Substitutions in a minibinder against riboflavin synthase

The target was riboflavin synthase from the Terrabacteria group, possibly a single domain of the protein.

Target sequence: MFTGIVEEIGKVVRWQRSTQVCKLTIQCKKVLEDTNLGDSIAVNGVCLTVADLTPDSFTADIMVESLRKTSLADLPINGSVNLERALQVGGRLGGHWVTGHIDGVGVIKEIVPEANSIWYTIELPPSLEKYMVDKGSIAVDGVSLTIAKAESNMVTLSLIPHTAKITILGSKGVGDKVNIEADILGKYVYKMLMDRNEERKTQSEIDLNKLQQLGFI

Starting binder sequence: MSDDEIMERQLKRAMRILAKYQREASEDEGEFPKLLAKVDPKKQEEVLAKLARKLFERVAKSDDDEEDDEEFVKMLDEDIKKIKKELEENQ

Modelled complex:
Amino acid sequence: MFTGIVEEIGKVVRWQRSTQVCKLTIQCKKVLEDTNLGDSIAVNGVCLTVADLTPDSFTADIMVESLRKTSLADLPINGSVNLERALQVGGRLGGHWVTGHIDGVGVIKEIVPEANSIWYTIELPPSLEKYMVDKGSIAVDGVSLTIAKAESNMVTLSLIPHTAKITILGSKGVGDKVNIEADILGKYVYKMLMDRNEERKTQSEIDLNKLQQLGFI
Amino acid sequence: MSDDEIMERQLKRAMRILAKYQREASEDEGEFPKLLAKVDPKKQEEVLAKLARKLFERVAKSDDDEEDDEEFVKMLDEDIKKIKKELEENQ
């Protein structure tokens, strides 16, 4: 579990692509402190497991199918990434509940600088619209942000200059892809609503079959 | 209004209540997530599912905004306090 508070910007130094598993190597420093093999590190909000360590890098194995669901597939060598270690005992929690499981890829449509903020408008996959509300929480490339306005499948976010400086979001432009994670509790509530609806539909189908069996229709 | 439209409105209300709780629950910040981080992933899922179920049941009982969102935020806060106590007792 993560907070959406980025600890460090890392650098992609190697991609080893194969048909089923890819190896991603990231140069970094801070997130390697107290990191062991098997630990989790979020890379642009994607929860990855540490498979190998050096004094100045870690390597993670990532399934090709998982790459296709995230913006990591487009990540170049020498590209910058947001890094956050998984929560540990005694860690602080800012932000909100972040799982590191990406729900979709958004596209930056507009960036408007102001004196004390930078406003980002992001277009989401339509399937994520239902999770988005004004003043709600969203994770963008692993950065916990508050939604200033949700309208259709578009969200407007206010980024303070500090966050823009210490994350890759400050260097992204219009047309760039970002990883999106919706609020985990919203996903659980949606599943419960869907399960109830499927139960109602199945019961209605059973009732129609009974009427047909009895010769009413 | 279709069943899908009703479901979407209920989800939006649940998300609005959750967002309001997250802004107003400053005293609980950091303690509950730290406790939850100490339990295994299966228990974490059970706790999150329990909270979501309680929120879903309250939203599903209302066809409109009969109750103030503030009242639902207080109920969610009480649920979190009870779960926090249960997690502390299992340490």

All structures and binding effects described here were computed, and none was measured.

Step 1 introduced M15L+D68I into the binder, and predicted binding was stronger. In the first helix, L15 kept the methionine's contacts with target Y131, V133 and G186 but no longer reached D183. Position 68, in the fourth helix, made no lasting target contact before or after. Leucine plausibly suited this largely nonpolar patch while being less flexible than methionine, although its effect was not separated from that of D68I. This design became the incumbent.

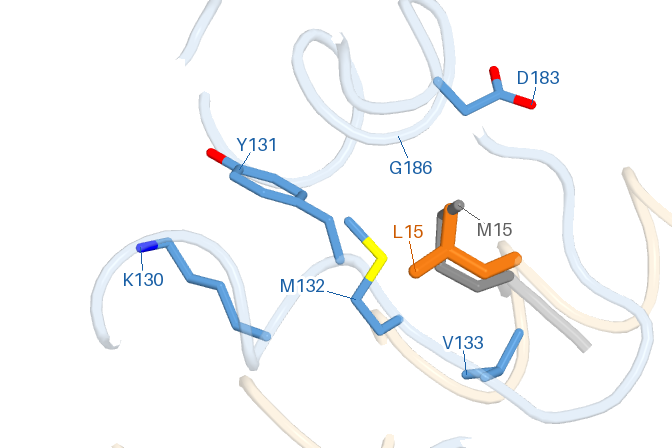
M15L near target Y131, V133, D183 and G186, with the old side chain in gray, the new one in orange and target residues in blue. Each close-up shows one of several predicted models, with close polar atoms joined by dashes; the text goes by what most predictions agree on, which may be fewer bonds.

Step 2, M7Q+L11S, was predicted to diminish binding. Binder L11 had lain against target K130, Y131, G186, V189 and Y190, and serine retained only Y190. One helical turn away, Q7 still met target L193 and M194 but lost Y190. Both substitutions put polar groups against a mostly hydrophobic surface, so either could have contributed. The incumbent was kept.

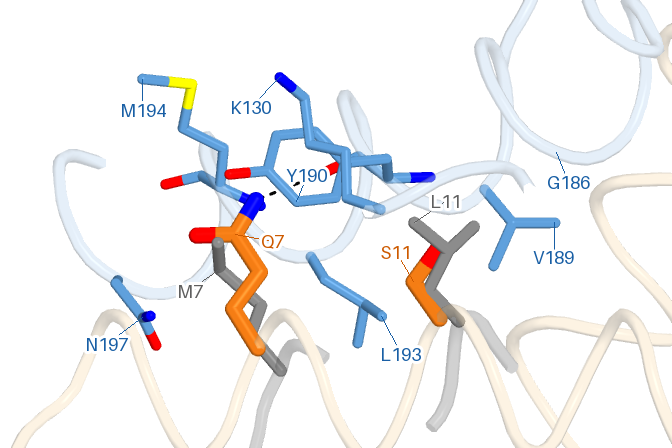
M7Q and L11S beside target K130, V189, Y190, L193 and M194.

With A37L+A52R in step 3, the modelled interface deteriorated sharply. Binder A37, in the second helix, had only grazed target L87, while A52, in the third, had rested against target Y188 and M192. The variant could not be placed reliably on the target, leaving no new contacts to interpret. Crowding by either larger side chain was a possible cause, and neither was retained.

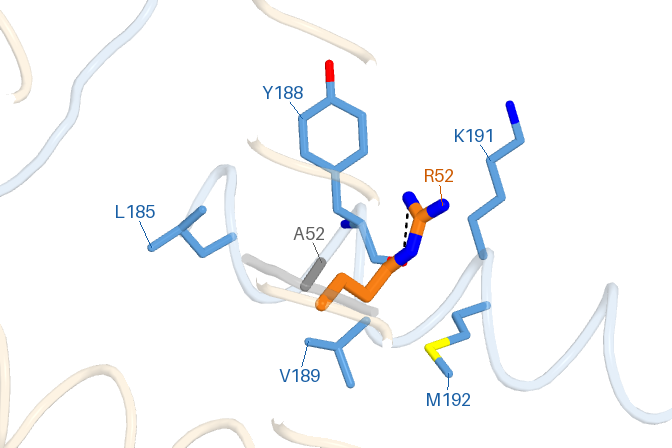
A52R among target L185, Y188, V189 and M192.

In step 4, L15V+E45K had a strongly negative predicted effect. V15 still touched target V133 and G186 but lost Y131. In the third helix, K45 lay against target Y188, which the glutamate had only brushed. The binder also shifted, and its M7 lost target Y190 and M194. Valine is shorter than leucine and less favorable in a helix, but the charge reversal at 45 could equally have mattered. The pair was dropped.

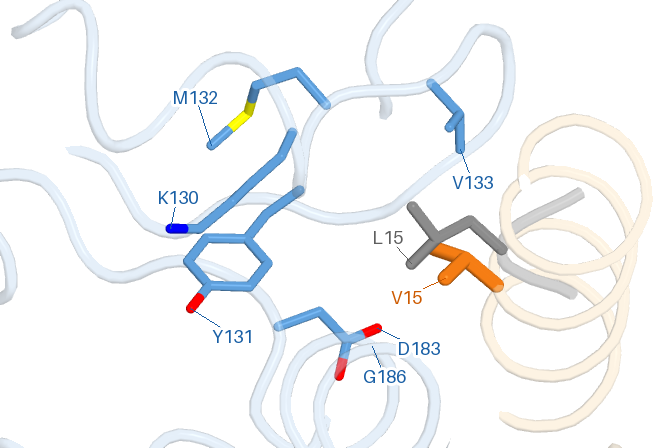
L15V near target Y131, V133 and G186.

Step 5 tested A52M alone, and predicted binding was much weaker. The methionine kept target Y188 and reached L185 and V189, but lost M192. The binder moved, breaking the hydrogen bond from its Q10 to target R196. Since methionine is hydrophobic, the likely problem was size: alanine seemed to let the third helix sit close to the target helix. The incumbent kept A52.

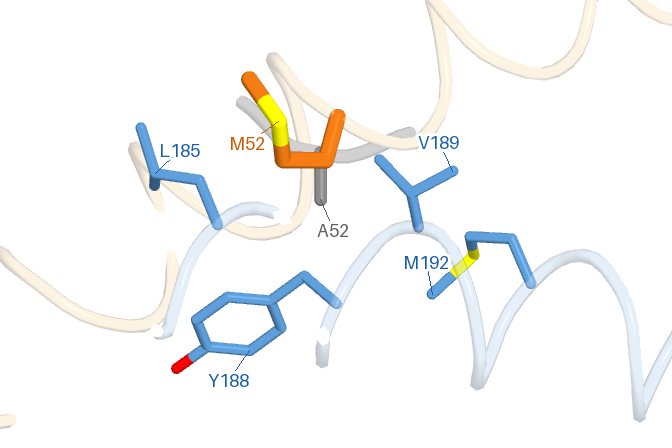
A52M against target L185, Y188, V189 and M192.

A52K, in step 6, was predicted to be highly deleterious and was rejected. No dependable binding arrangement emerged to replace the one in which alanine met target Y188 and M192. Lysine brought both length and charge to a nonpolar site. Together with the methionine result, this suggested that size could also have accounted for the loss with arginine in step 3.

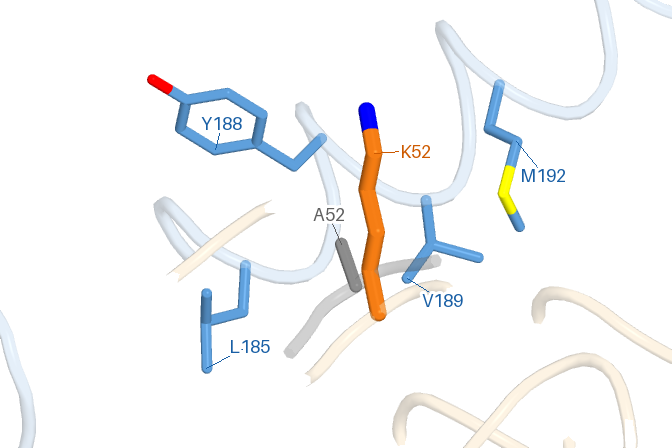
A52K with target L185, Y188, V189 and M192.

Step 7 combined L11K+E29D and was predicted to diminish binding greatly. K11 formed a hydrogen bond to the backbone of target K130 and touched Y190 and L193, but gave up the leucine's contacts with Y131, G186 and V189. In the second helix, position 29 went from faint contact with target R92 and L93 to faint contact with R92 alone. The binder shifted, and its K12 lost a hydrogen bond to the backbone of target E129. A charge in the hydrophobic patch seemed the likelier cause, though it was not isolated. The incumbent stood.

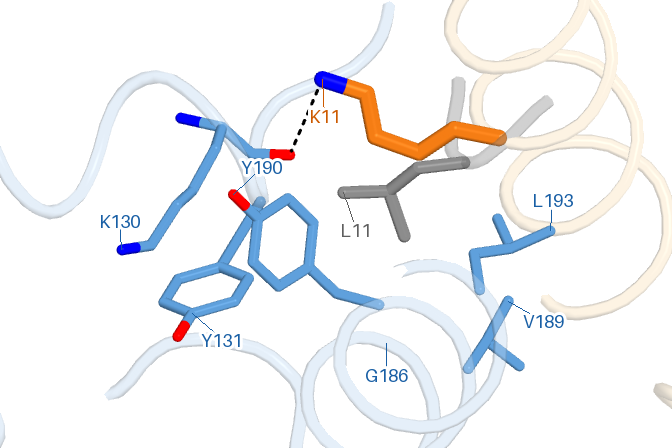
L11K near target K130, Y131, V189, Y190 and L193.

For L15F+L48I in step 8, the predicted effect was strongly negative, and the pair was discarded. Binder L15 had met target Y131, V133 and G186, while L48, in the third helix, had bridged target W97, L185 and Y188. The variant's position on the target was too uncertain to compare contacts. Both substitutions preserved hydrophobicity, which pointed to shape, either the added ring or isoleucine's branching near the backbone.

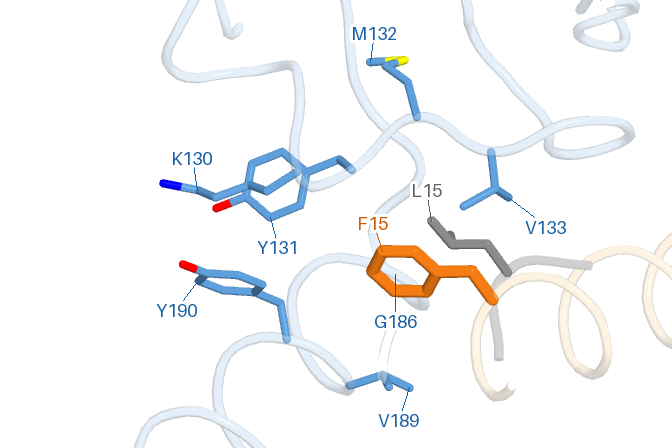
L15F among target Y131, V133, G186 and V189.

Predicted binding fell steeply in step 9, with L11Q+K12V. Like lysine before it, Q11 hydrogen-bonded to the backbone of target K130, and it touched V189 and L193 while losing Y131, G186 and Y190. Binder K12 had donated hydrogen bonds to the backbone of target E129 and M132. A valine side chain cannot do this, and V12 kept only the contact with V133. A new salt bridge between binder D4 and target R200 evidently did not compensate. Neither substitution was kept.

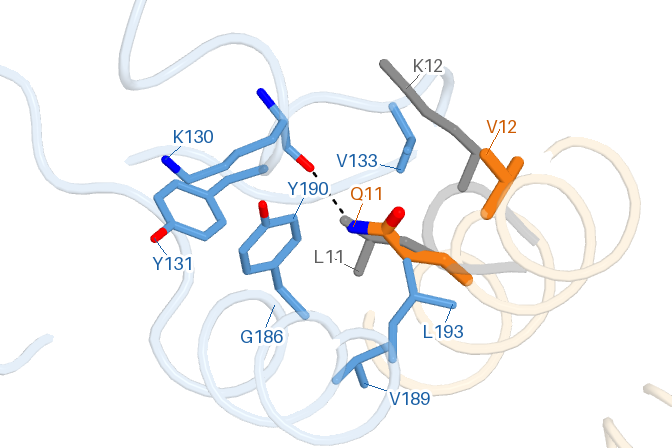
L11Q and K12V near target K130, Y131, V133, V189 and L193.

Step 10 made L15F by itself, and the modelled interface deteriorated markedly. Phenylalanine kept all of leucine's target partners and added V189. Elsewhere, however, binder M7 lost target Y190, L11 lost K130, and Q10 lost its hydrogen bond to R196. The ring may have been too bulky for the first helix to seat as before. A large loss therefore did not require the L48I of step 8, and L15 stayed.

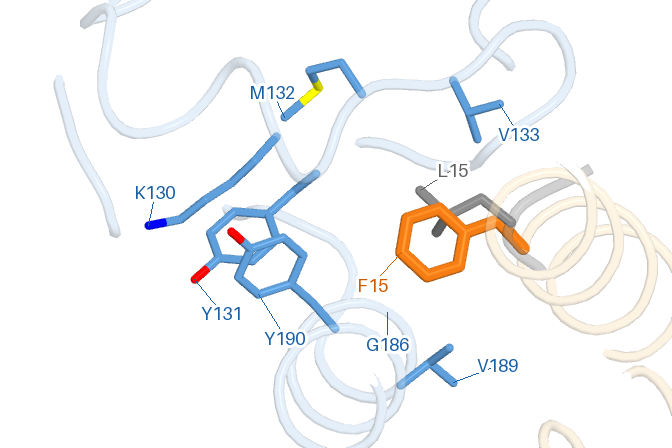
L15F beside target Y131, V133, G186 and V189.

Step 11, A19I+R23Y, gave weaker predicted binding. Further along the first helix, I19 added target K135 to alanine's contact with G136. Binder R23 had lain along K135 and hydrogen-bonded to its backbone, whereas Y23 found no stable partner. Binder Q22 also lost its hydrogen bond to target S137. The loss of these polar links, crowding by isoleucine, or both could explain the result. The incumbent was unchanged.

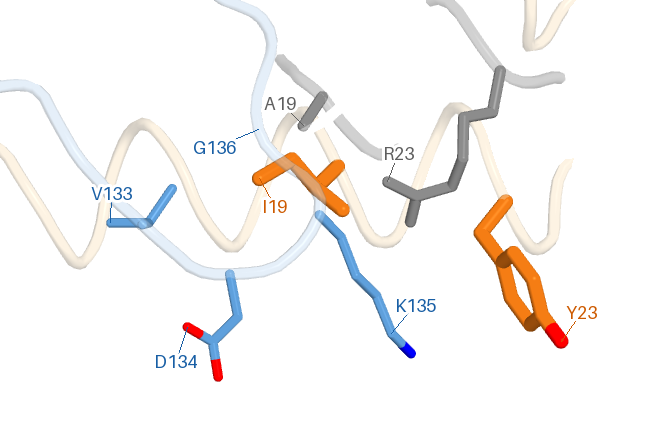
A19I and R23Y beside target V133, D134, K135 and G136.

L15A+L18I, in step 12, was predicted to be deleterious and was set aside. A15 touched only target V133, losing Y131 and G186, while I18 preserved leucine's contact with target L185. An underfilled site at 15 was the more apparent explanation. The decline was milder than with the valine-containing pair in step 4, so side-chain volume at 15 did not by itself order the outcomes.

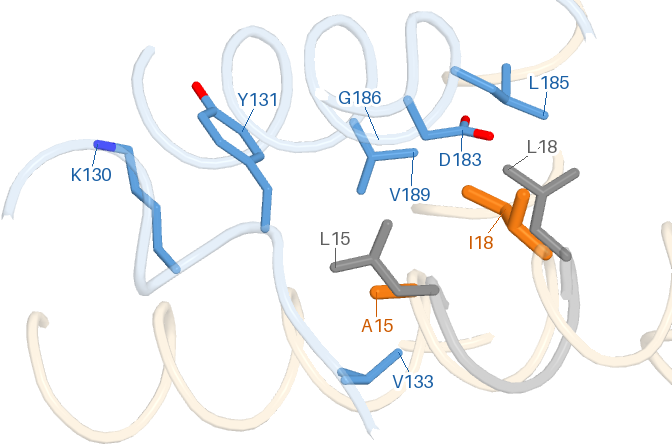
L15A and L18I near target Y131, V133, L185 and G186.

In step 13, L15H was predicted to diminish binding severely. The complex could not be modelled with any assurance, so nothing could be said of how histidine met leucine's partners, target Y131, V133 and G186. Its rigid, polar ring was presumably a poor match for a site that had also disfavored phenylalanine. Leucine remained in the incumbent.

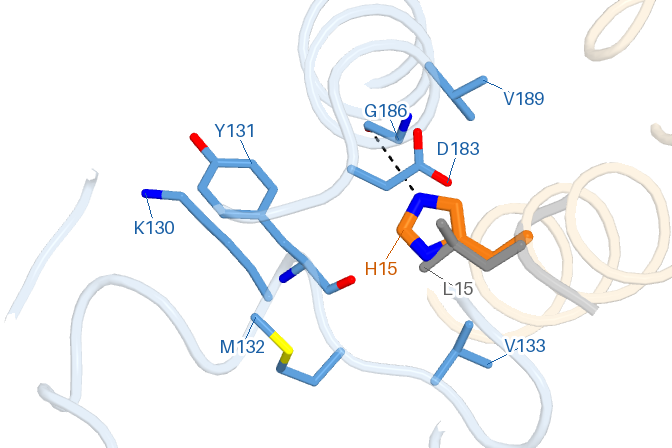
L15H with target Y131, V133, D183 and G186.

Step 14 brought K34L+F56W, and the predicted effect was negative. In the second helix, L34 exchanged lysine's contact with target G90 for L87 and Q88 in the same loop. In the third, W56 kept target L193 and R196 but lost M192. Binder Q10 lost its own contacts with L193 and R196, suggesting that the larger ring disturbed their shared site, although K34L could not be excluded. Both substitutions were dropped.

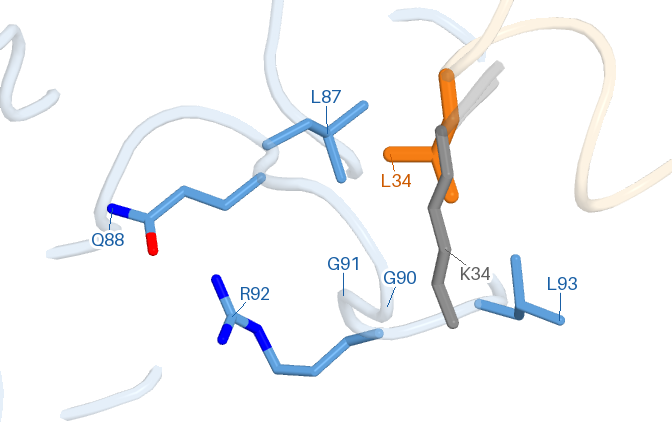
K34L along the target loop containing L87, Q88, G90 and G91.

With Q10Y+K12H in step 15, predicted binding weakened. Y10 stayed against target L193 but lacked glutamine's hydrogen bond to R196. H12 kept target V133 and bonded to the backbone of K130, in place of lysine's bonds to E129 and M132. Lysine's flexible chain and charged amine were probably better suited to those backbone carbonyls, though the loss at 10 may have counted too. The incumbent was retained.

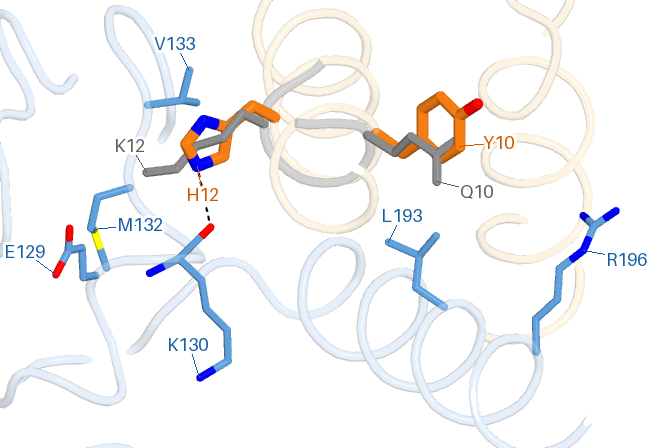
Q10Y and K12H near target E129, K130, M132, L193 and R196.

Step 16, L36F, was predicted to boost binding. In the second helix, leucine had touched only target W97, while phenylalanine kept that contact and also reached target M1. An aromatic ring pairs well with both tryptophan and methionine, and this site apparently had room for one. Binder A14 lost contact with target V189, and A19 with G136, but the gain could be credited to this single substitution. The variant became the incumbent.

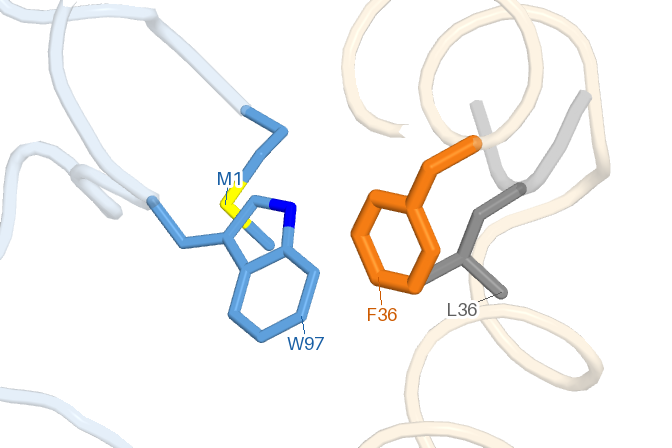
L36F with target M1 and W97.

In step 17, E45V+A52L left predicted binding far weaker. Binder E45 had been only marginally in contact with target Y188, and A52 had sat against Y188 and M192. No trustworthy placement of the variant was obtained. The role of V45 was unresolved, but the result agreed with every earlier enlargement of position 52. The incumbent carried on unchanged.

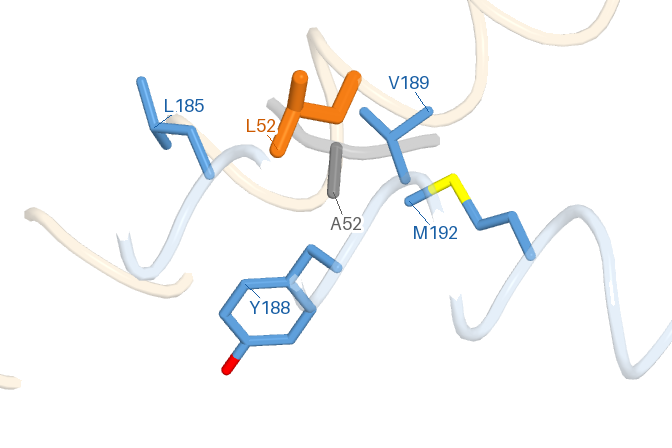
A52L among target L185, Y188, V189 and M192.

Step 18 introduced A19G+P33M, and the modelled interface improved. Binder P33 had hardly reached target L87, whereas M33 lay against T3, L87 and W97. A19 had contacted target K135, and G19 only skimmed K135, G136 and S137. Binder Q22 gained a contact with target H96 and a hydrogen bond to D183, while L11 traded Y131 and G186 for L193. Methionine plausibly filled space beside W97, and glycine may have let the first helix settle differently, but their contributions were not separated. Both were carried forward.

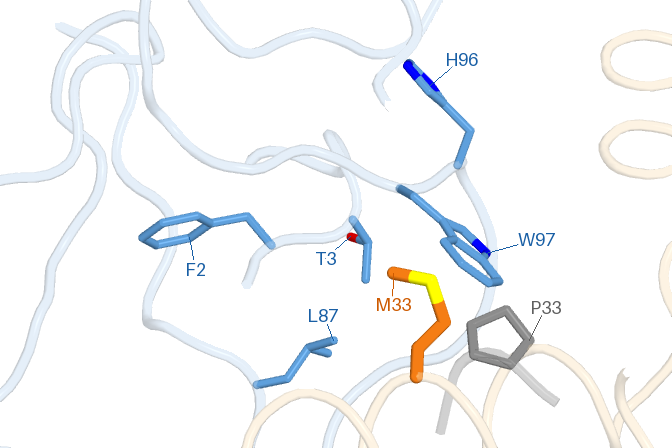
P33M near target T3, L87, H96 and W97.

That incumbent was the best design overall, carrying M15L+A19G+P33M+L36F+D68I. Its predicted binding was much stronger than that of the starting design, and its interface was modelled with confidence.

Final binder sequence: MSDDEIMERQLKRALRILGKYQREASEDEGEFMKLFAKVDPKKQEEVLAKLARKLFERVAKSDDDEEIDEEFVKMLDEDIKKIKKELEENQ

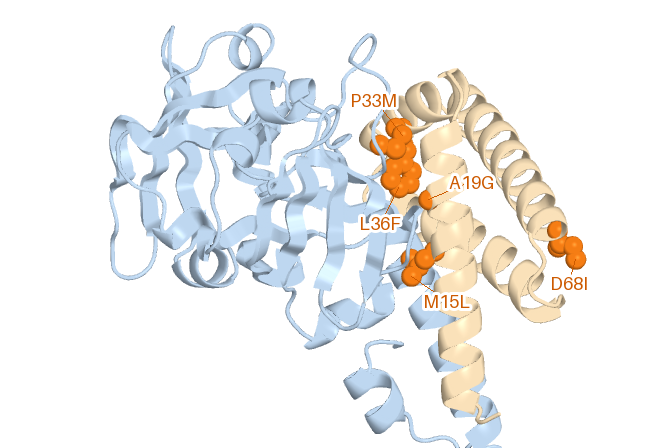
The final complex, with the target in pale blue, the binder in pale orange and the side chains that differ from the start as orange spheres.

The predictions favored closely fitted hydrophobic side chains against the target helix running from I184 past L193. Binder M7, L11, L15, L18, L48, A52 and F56 covered this surface and the adjacent Y131 and V133. The clearest preferences were for alanine at 52, where every larger residue came with a large predicted loss, and for leucine at 15. Rings at 15 were strongly disfavored on their own, and smaller residues there lost ground in paired substitutions. Polar or charged residues at 11 also accompanied weaker predicted binding, though always alongside another change.

Around that core, the predictions favored keeping the binder's hydrogen-bonding side chains: Q10 to target R196, K12 to the backbone of E129 and M132, Q22 to S137 and D183, and R23 to the backbone of K135. This evidence came from paired substitutions, and Q22 was never varied. Small residues at 19 were compatible with the better designs, while I68 had no evident role at the interface.

The room for added hydrophobic bulk lay near target M1, T3, L87 and W97, where the predictions favored F36 and, together with G19, M33. In the final model, binder F36 rested on target M1, while F32, M33, L48, L51 and I80 surrounded W97. The predictions thus favored filling this region while avoiding extra bulk at 15 and 52, where even side chains that reached new target residues weakened modelled binding.